The target is phosphopantetheine adenylyltransferase from Actinomycetes.

Target sequence: MRALFPGSFDPVTQGHQDVLRRAALLFDEVVVCVMFNANKTGRFPIEERLVRLRAAATDLSNVTVDSHTGGLLVDYCHRAGIDVVIRGVRGVPDLDYEMPMARMNHELAGVETFFLPADPALAHISSTLVTTMSQQDRVPNSDVSELLPTSGGGSEGS

Starting minibinder sequence: MSRIVEALFKVMRYGGKIKSKEDLKRFFEEYPELLIIYAGDVNDEKEIDKLFSEAEKEYLKWRAQ

Predicted complex (target, then binder):
């Protein structure tokens, strides 16, 4: 079974990395995919987001890093042979906005969504916080957990 | 109907309390990254507004049946 872990990853957080590692243990293959709008600038250029994400996935042999701009997630799923979409959730409020999306994807294309509960210890670190620390040159992407309080993982993770 | 409009219509159909263009606007204003992740965000607010209007029209047609 091939799973997709989509997000903006702008940048990838420790919460995102936790979800990715757990997904890699559960599925035969995992595609972690940066979803972006080619005409909008995020916090990080797409190439830097991909570099950080590849670094986070270095020790996961069944993980592929990709990017996607424009079009529906489910159309990407069809092209990439994806059976399941993975979303990390920090708690019940996240489900209020993730459930409509999951139901839409299932009705539209038969794509299933698996929710992984985020580690509470990592739930408080956002992409904004990681961005601030990375700009101070004190928080390398792969070493975030050693220098930061537990990650929130935010909307970027889920 | 475009693929994006079809997707937005299904969000309204299965989204519980998302029953109008205004509900769609409020939802994606509160959670702007979801549009990028799930529906491939568009360049300007006028285009998005048109897509929301088209989705509402399809929702109302479906509901009237």
């Amino acid at each position: 079974m091939r799973a997709l872990f989509p997000g903006s990853f702008d940048p990838v957080t420790q919460g995102h990395q936790d979800v990715l590692r757990r997904a890699a243990l559960l599925f035969d293959e995992v595609v972690v995919c940066v979803m972006f709008n080619a005409n909008k600038t995020g916090r990080f250029p797409i190439e830097e987001r991909l570099v950080r994400l590849r670094a986070a996935a270095t020790d996961l042999s069944n993980v592929t890093v990709d990017s996607h701009t424009g079009g529906l997630l489910v159309d990407y799923c069809h092209r990439a042979g994806i059976d399941v979409v993975i979303r990390g959730v920090r708690g019940v409020p996240d489900l209020d906005y993730e459930m409509p999306m999951a139901r839409m994807n299932h009705e539209l294309a038969g794509v299933e969504t698996f929710f992984l509960p985020a580690d509470p210890a990592l739930a408080h670190i956002s992409s904004t916080l990681v961005t601030t620390m990375s700009q101070q040159d004190r928080v390398p992407n792969s070493d975030v957990s050693e220098l930061l309080p537990t990650s929130g993982g935010g909307s970027e993770g889920s | 109907m475009s693929r994006i409009v079809e997707a937005l219509f299904k969000v309204m159909r299965y989204g519980g309390k998302i029953k109008s263009k205004e509900d769609l606007k409020r939802f994606f204003e509160e959670y702007p990254e979801l549009l990028i992740i799930y529906a491939g965000d568009v360049n300007d607010e006028k285009e998005i507004d048109k897509l929301f209007s088209e989705a509402e029209k399809e929702y109302l047609k479906w509901r009237a049946q």

All structures and effects described here are computed predictions, and none rests on a binding measurement.

The first mutant changes lysine 10 to leucine in binder helix 1, and the predicted effect is strongly positive. Lys10 lies against target Met104, Glu107 and Leu108 and forms a salt bridge with Glu107. Leucine keeps these neighbours without the bridge, while binder Arg3 gains contact with target Leu108. The methionine and leucine of this patch probably prefer a nonpolar partner. This mutant becomes the reference, against which mutations are made and compared.

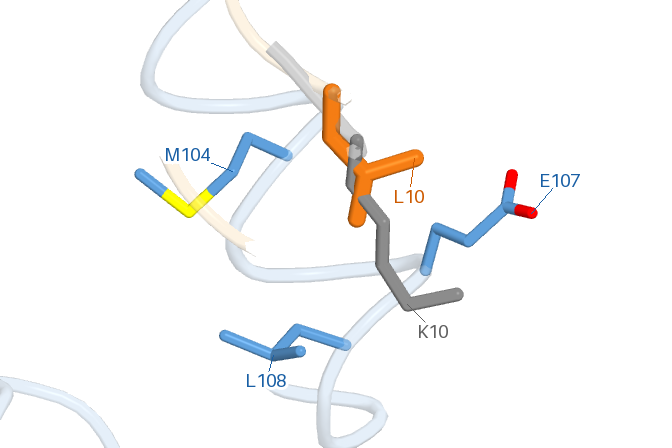
Lysine 10 to leucine, with the old side chain in gray, the new in orange, and target Met104, Glu107 and Leu108 in blue. The close-ups each come from a single predicted structure, whose polar contacts are dashed; the text counts only contacts that most of the models share.

Changing isoleucine 37 to glutamate in helix 3, together with asparagine 43 to serine in the following loop, is predicted to be harmful. Binder position 37 exchanges packing against target Pro6, Gly7 and Met35 for a salt bridge with Arg87, which loses its hydrogen bond to binder Tyr38. Ser43 touches target Lys40 but lacks the asparagine's hydrogen bonds to target Asn37 and Asn39. Either mutation could be responsible.

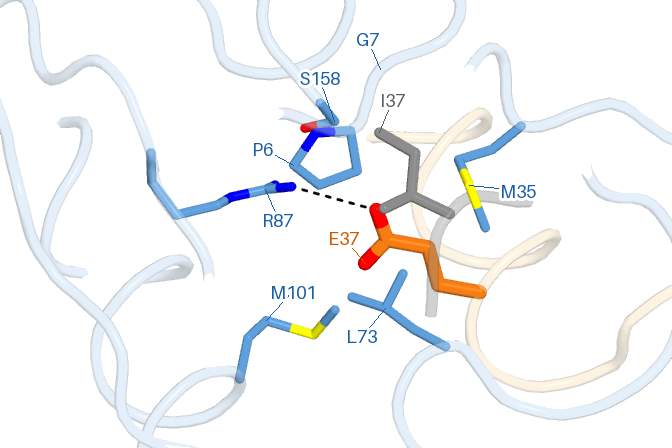
Isoleucine 37 to glutamate, near target Pro6, Gly7, Met35 and Arg87.

With arginine 3 to tryptophan and arginine 13 to asparagine, both in helix 1, the modelled interaction gets much weaker. In the reference these arginines pair with target Asp75 and Glu107, respectively. Neither replacement carries a charge, which may matter, but the mutant cannot be placed reliably enough to read its contacts.

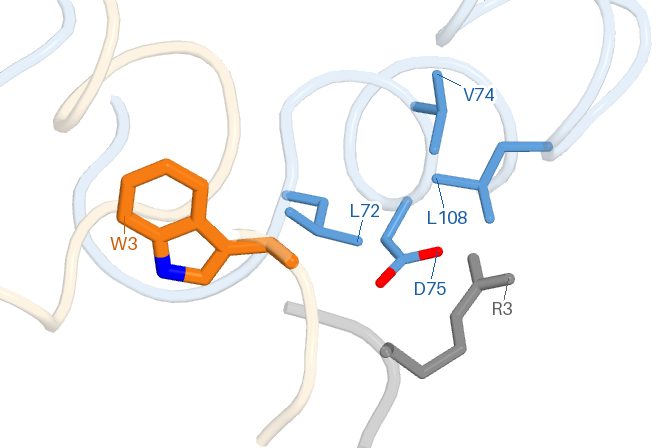
Arginine 3 to tryptophan, overlaid on the reference pose beside target Leu72, Asp75 and Leu108.

Tyrosine 14 to glutamate in helix 1, combined with tyrosine 38 to proline in helix 3, is predicted to diminish binding. Glu14 replaces a hydrogen bond to target Glu107 with a like charge nearby. Pro38 gives up the tyrosine's contacts with target Leu73, Arg87, Met101 and Asn105, and the binder shifts. Repulsion, lost packing and the poor fit of proline to helices may all contribute.

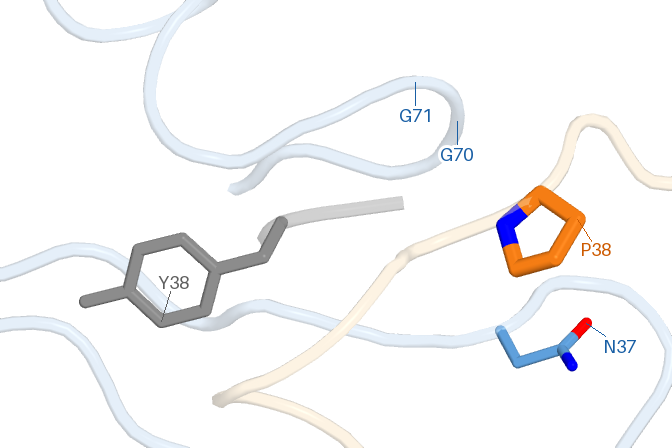
Tyrosine 38 to proline, with the old binder overlaid on the new pose near target Asn37, Gly70 and Gly71.

A helix 1 mutant carrying arginine 3 to phenylalanine, leucine 10 to tryptophan and glycine 15 to leucine is far inferior by the score. It removes the partner of target Asp75, enlarges the residue facing Met104 and Leu108, and adds a side chain where glycine only grazes target Pro100. Crowding is plausible, although there is no dependable pose to confirm it.

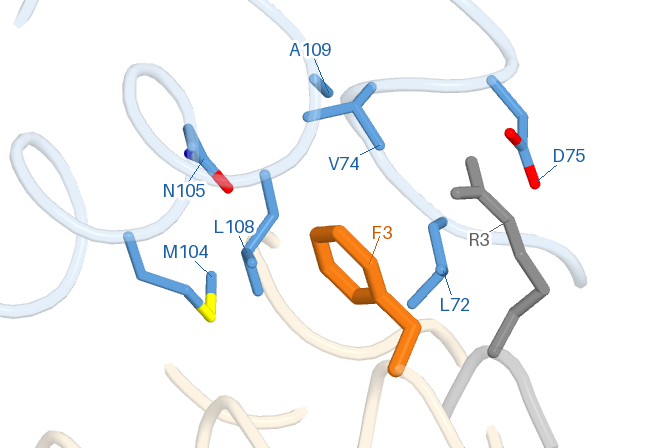
Arginine 3 to phenylalanine, with target Leu72, Asp75, Met104 and Leu108.

For tyrosine 14 to lysine with isoleucine 36 to glutamate, the predicted effect is strongly negative. In the reference, Tyr14 rests on target Pro100, Arg103 and Glu107, while Ile36 in helix 3 covers target Met35 and Phe36. The mutant docks differently, with Lys14 at target Leu108 and Glu36 paired with target Arg103. These new contacts apparently do not make up for the original arrangement.

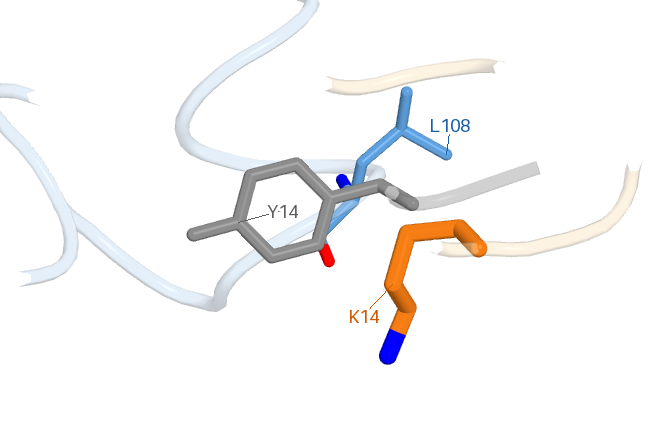
Tyrosine 14 to lysine beside target Leu108, with the old binder overlaid on the new pose.

Mutating glutamate 6 to tryptophan and arginine 13 to asparagine in helix 1 is predicted to be very harmful. Glu6 ordinarily touches target Leu108, and Arg13 pairs with target Glu107. The mutant's placement is uncertain, so contacts cannot explain the decline.

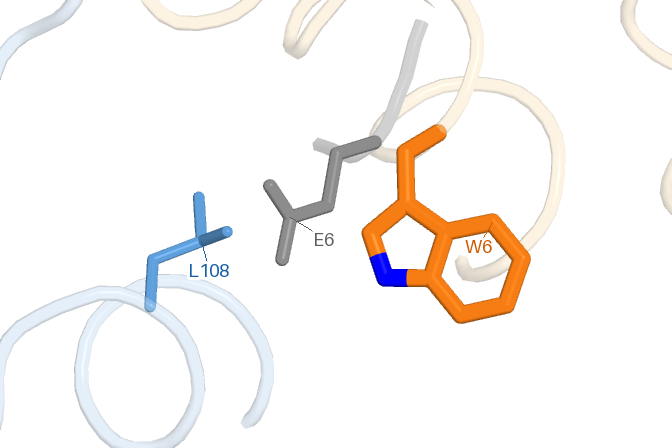
Glutamate 6 to tryptophan, beside target Leu108.

On its own, arginine 13 to leucine is predicted to be harmless. The salt bridge to target Glu107 disappears and leucine finds no lasting partner, while binder Tyr38 gains a hydrogen bond to target Glu98. The bridge thus seems dispensable, and its loss alone is unlikely to explain the Asn13 mutants. With no clear gain, the reference keeps Arg13.

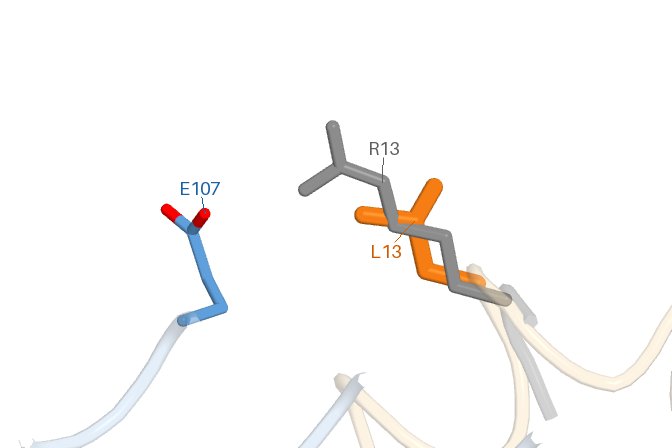
Arginine 13 to leucine, beside target Glu107.

The modelled interaction gets weaker on changing leucine 34 to isoleucine in helix 3. The new side chain still touches target Tyr97 and also reaches Met101, while binder Arg3 leaves target Leu108. These contacts do not readily explain the result; branching close to the backbone may suit the helix less well.

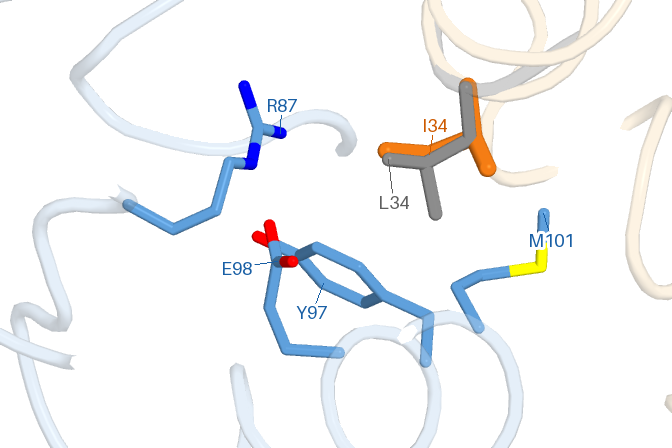
Leucine 34 to isoleucine, with target Tyr97, Glu98 and Met101.

Pairing isoleucine 37 to glutamate with asparagine 43 to aspartate gives a mutant that is inferior by the score. Glu37 bridges to target Arg87 and forms a backbone hydrogen bond with Leu73, but binder Tyr38 loses its hydrogen bond to the former and its packing against the latter. Asp43, like serine, lacks the bonds to target Asn37 and Asn39. Again, the two mutations cannot be separated.

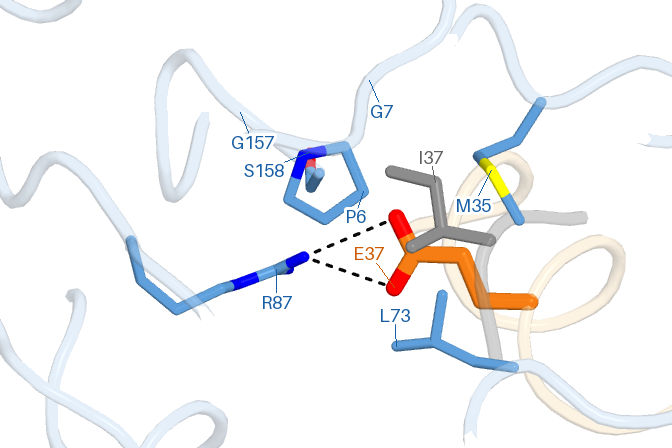
Isoleucine 37 to glutamate, with target Met35, Leu73 and Arg87.

Arginine 3 to glutamate, with phenylalanine 27 to tyrosine in helix 2, is predicted to diminish binding. Glu3 puts a negative charge beside target Asp75, probably turning attraction into repulsion. Tyr27 retains contact with target Tyr97 but loses Met101, and the pose shifts, so poorer packing may share the blame.

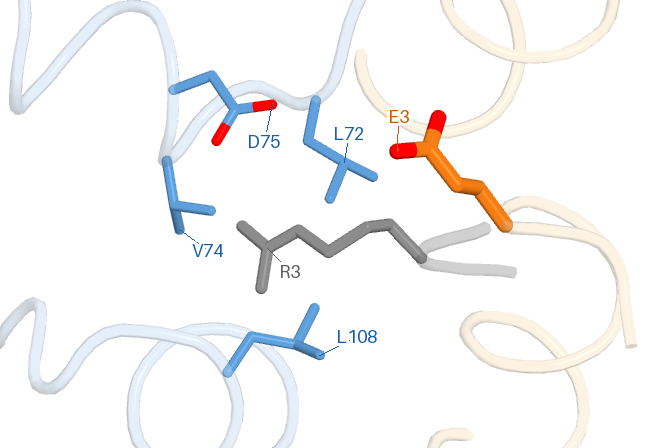
Arginine 3 to glutamate, with target Leu72, Asp75 and Leu108.

Changing arginine 13 to lysine and tyrosine 31 to arginine is predicted to boost binding greatly. Lys13 preserves the bridge to target Glu107. In the loop after helix 2, Arg31 still lies against target Tyr97 and adds salt bridges to Asp94 and Glu98, despite the nearby positive charges of target Arg87 and Arg90. These new bridges are the likeliest explanation, though neither mutation is tested alone. Both enter the reference.

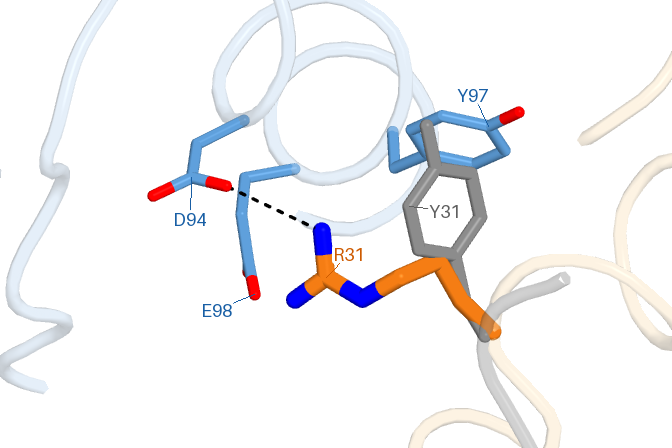
Tyrosine 31 to arginine, with target Asp94, Tyr97 and Glu98.

The combination of isoleucine 37 to glutamate, tyrosine 38 to isoleucine and valine 42 to isoleucine is predicted to be helpful. Glu37 pairs with target Arg87 and takes over the backbone hydrogen bond to Leu73 from binder position 38. Ile38 settles against target Leu72, Met101 and Met104, and the backbone of loop residue Ile42 bonds to target Asn37. Glutamate may fare better here because Tyr38 is gone or because Asn43 is retained. All three mutations are carried into the new reference.

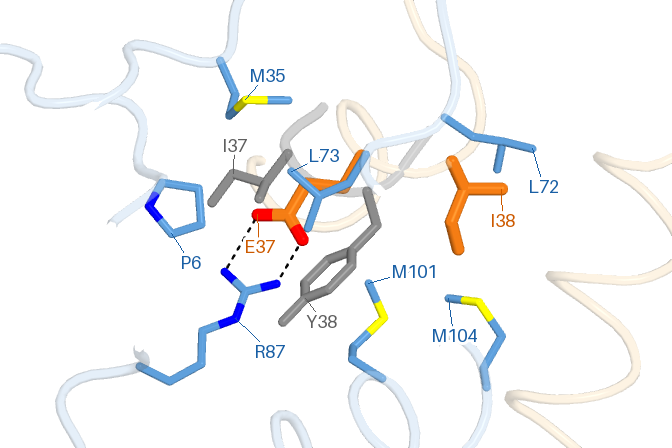
Tyrosine 38 to isoleucine and isoleucine 37 to glutamate, with target Leu72, Leu73, Arg87, Met101 and Met104.

Arginine 3 to lysine leaves the modelled interaction about the same, and the reference stands. Lysine keeps the contact with target Leu72 and the bridge to Asp75, and also touches Leu108. Either long, positive side chain appears to serve.

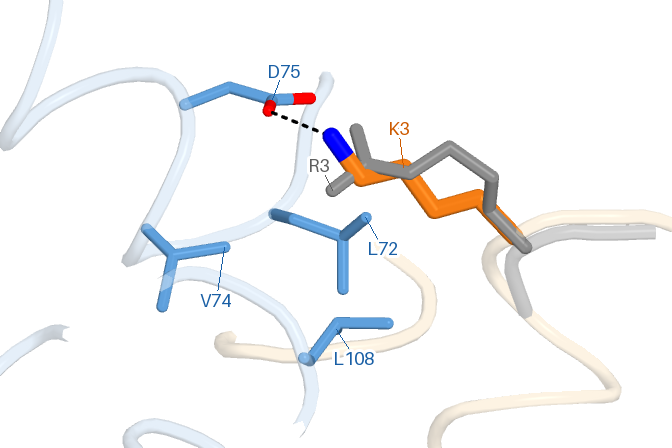
Arginine 3 to lysine, with target Leu72, Asp75 and Leu108.

For glutamate 37 to phenylalanine, the predicted effect is neutral. The ring forfeits the salt bridge but lies against target Pro6, Met35, Leu73, Arg87 and Met101, and the backbone bond to Leu73 persists. Packing seems to compensate for charge in this mixed pocket. The reference retains Glu37.

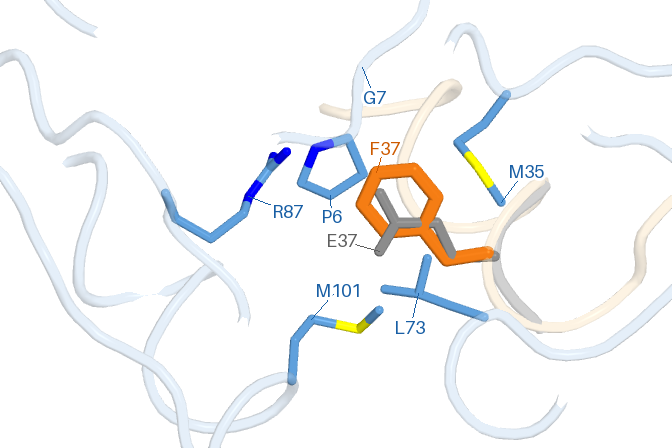
Glutamate 37 to phenylalanine, with target Pro6, Met35, Leu73, Arg87 and Met101.

Mutating lysine 13 to asparagine and arginine 31 to tyrosine is predicted to be harmful. Asn13 loses the bridge to target Glu107, and Tyr31 touches target Tyr97 without pairing with Asp94 or Glu98. Since leucine was tolerated at binder position 13, the loss of Arg31 is the more likely cause, although a cost specific to asparagine remains possible.

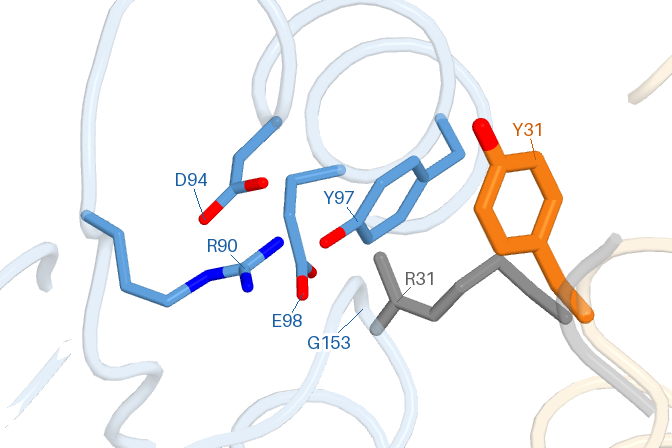
Arginine 31 to tyrosine, with target Arg90, Asp94, Tyr97 and Glu98.

With phenylalanine 27 to proline, the modelled interaction gets weaker. Phenylalanine spans target Tyr97, Pro100 and Met101, whereas proline reaches only Tyr97. Binder Glu30 also leaves that tyrosine, and binder Arg31 loses its bridge to target Asp94, suggesting that proline disturbs helix 2 and the adjoining loop.

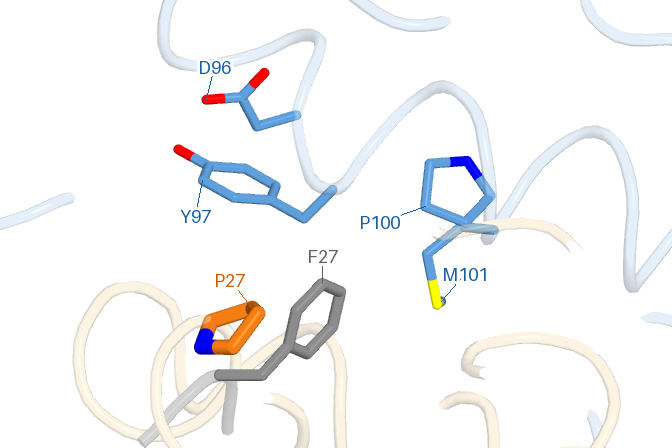
Phenylalanine 27 to proline, with target Tyr97, Pro100 and Met101.

The best design overall carries Leu10, Lys13, Arg31, Glu37, Ile38 and Ile42. It is far superior to the start by the score, and its interface is predicted with confidence.

Final sequence: MSRIVEALFLVMKYGGKIKSKEDLKRFFEERPELLIEIAGDINDEKEIDKLFSEAEKEYLKWRAQ

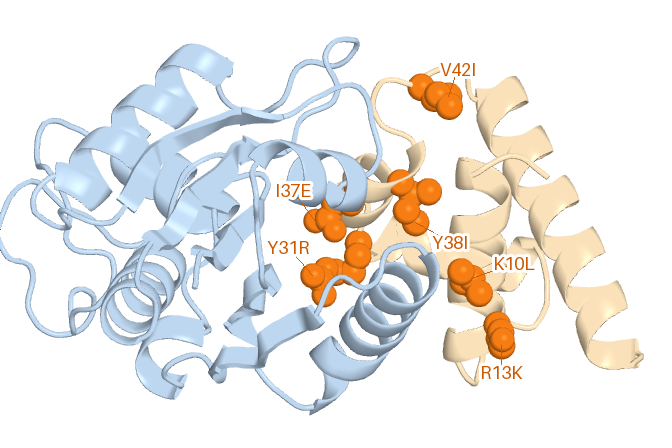
The final complex, with the target in pale blue, the binder in pale orange and side chains that differ from the start as orange spheres.

The predictions favor a binder that covers the nonpolar face of the target helix from Tyr97 to Leu108. Leucine at binder position 10 has the clearest support, accompanied by aromatic residues at 14 and 27, leucine at 34 and isoleucine at 38, while Ile36 covers target Met35 and Phe36. Around this core they favor complementary charge: arginine or lysine at binder position 3 for target Asp75, and arginine at 31 for target Asp94 and Glu98. Binder position 37 accepts glutamate or phenylalanine alongside Ile38, Asn43 supplies hydrogen bonding to target Asn39, and position 13 can do without its salt bridge.

The predictions disfavor proline at binder position 27 and isoleucine at 34. On the less direct evidence of combined mutations, they also argue against acidic residues facing target Asp75 or Glu107 and, in the binder, against bulky aromatics at 3, 6 or 10, asparagine at 13, charges at 14 or 36, proline at 38 and the replacement of Asn43.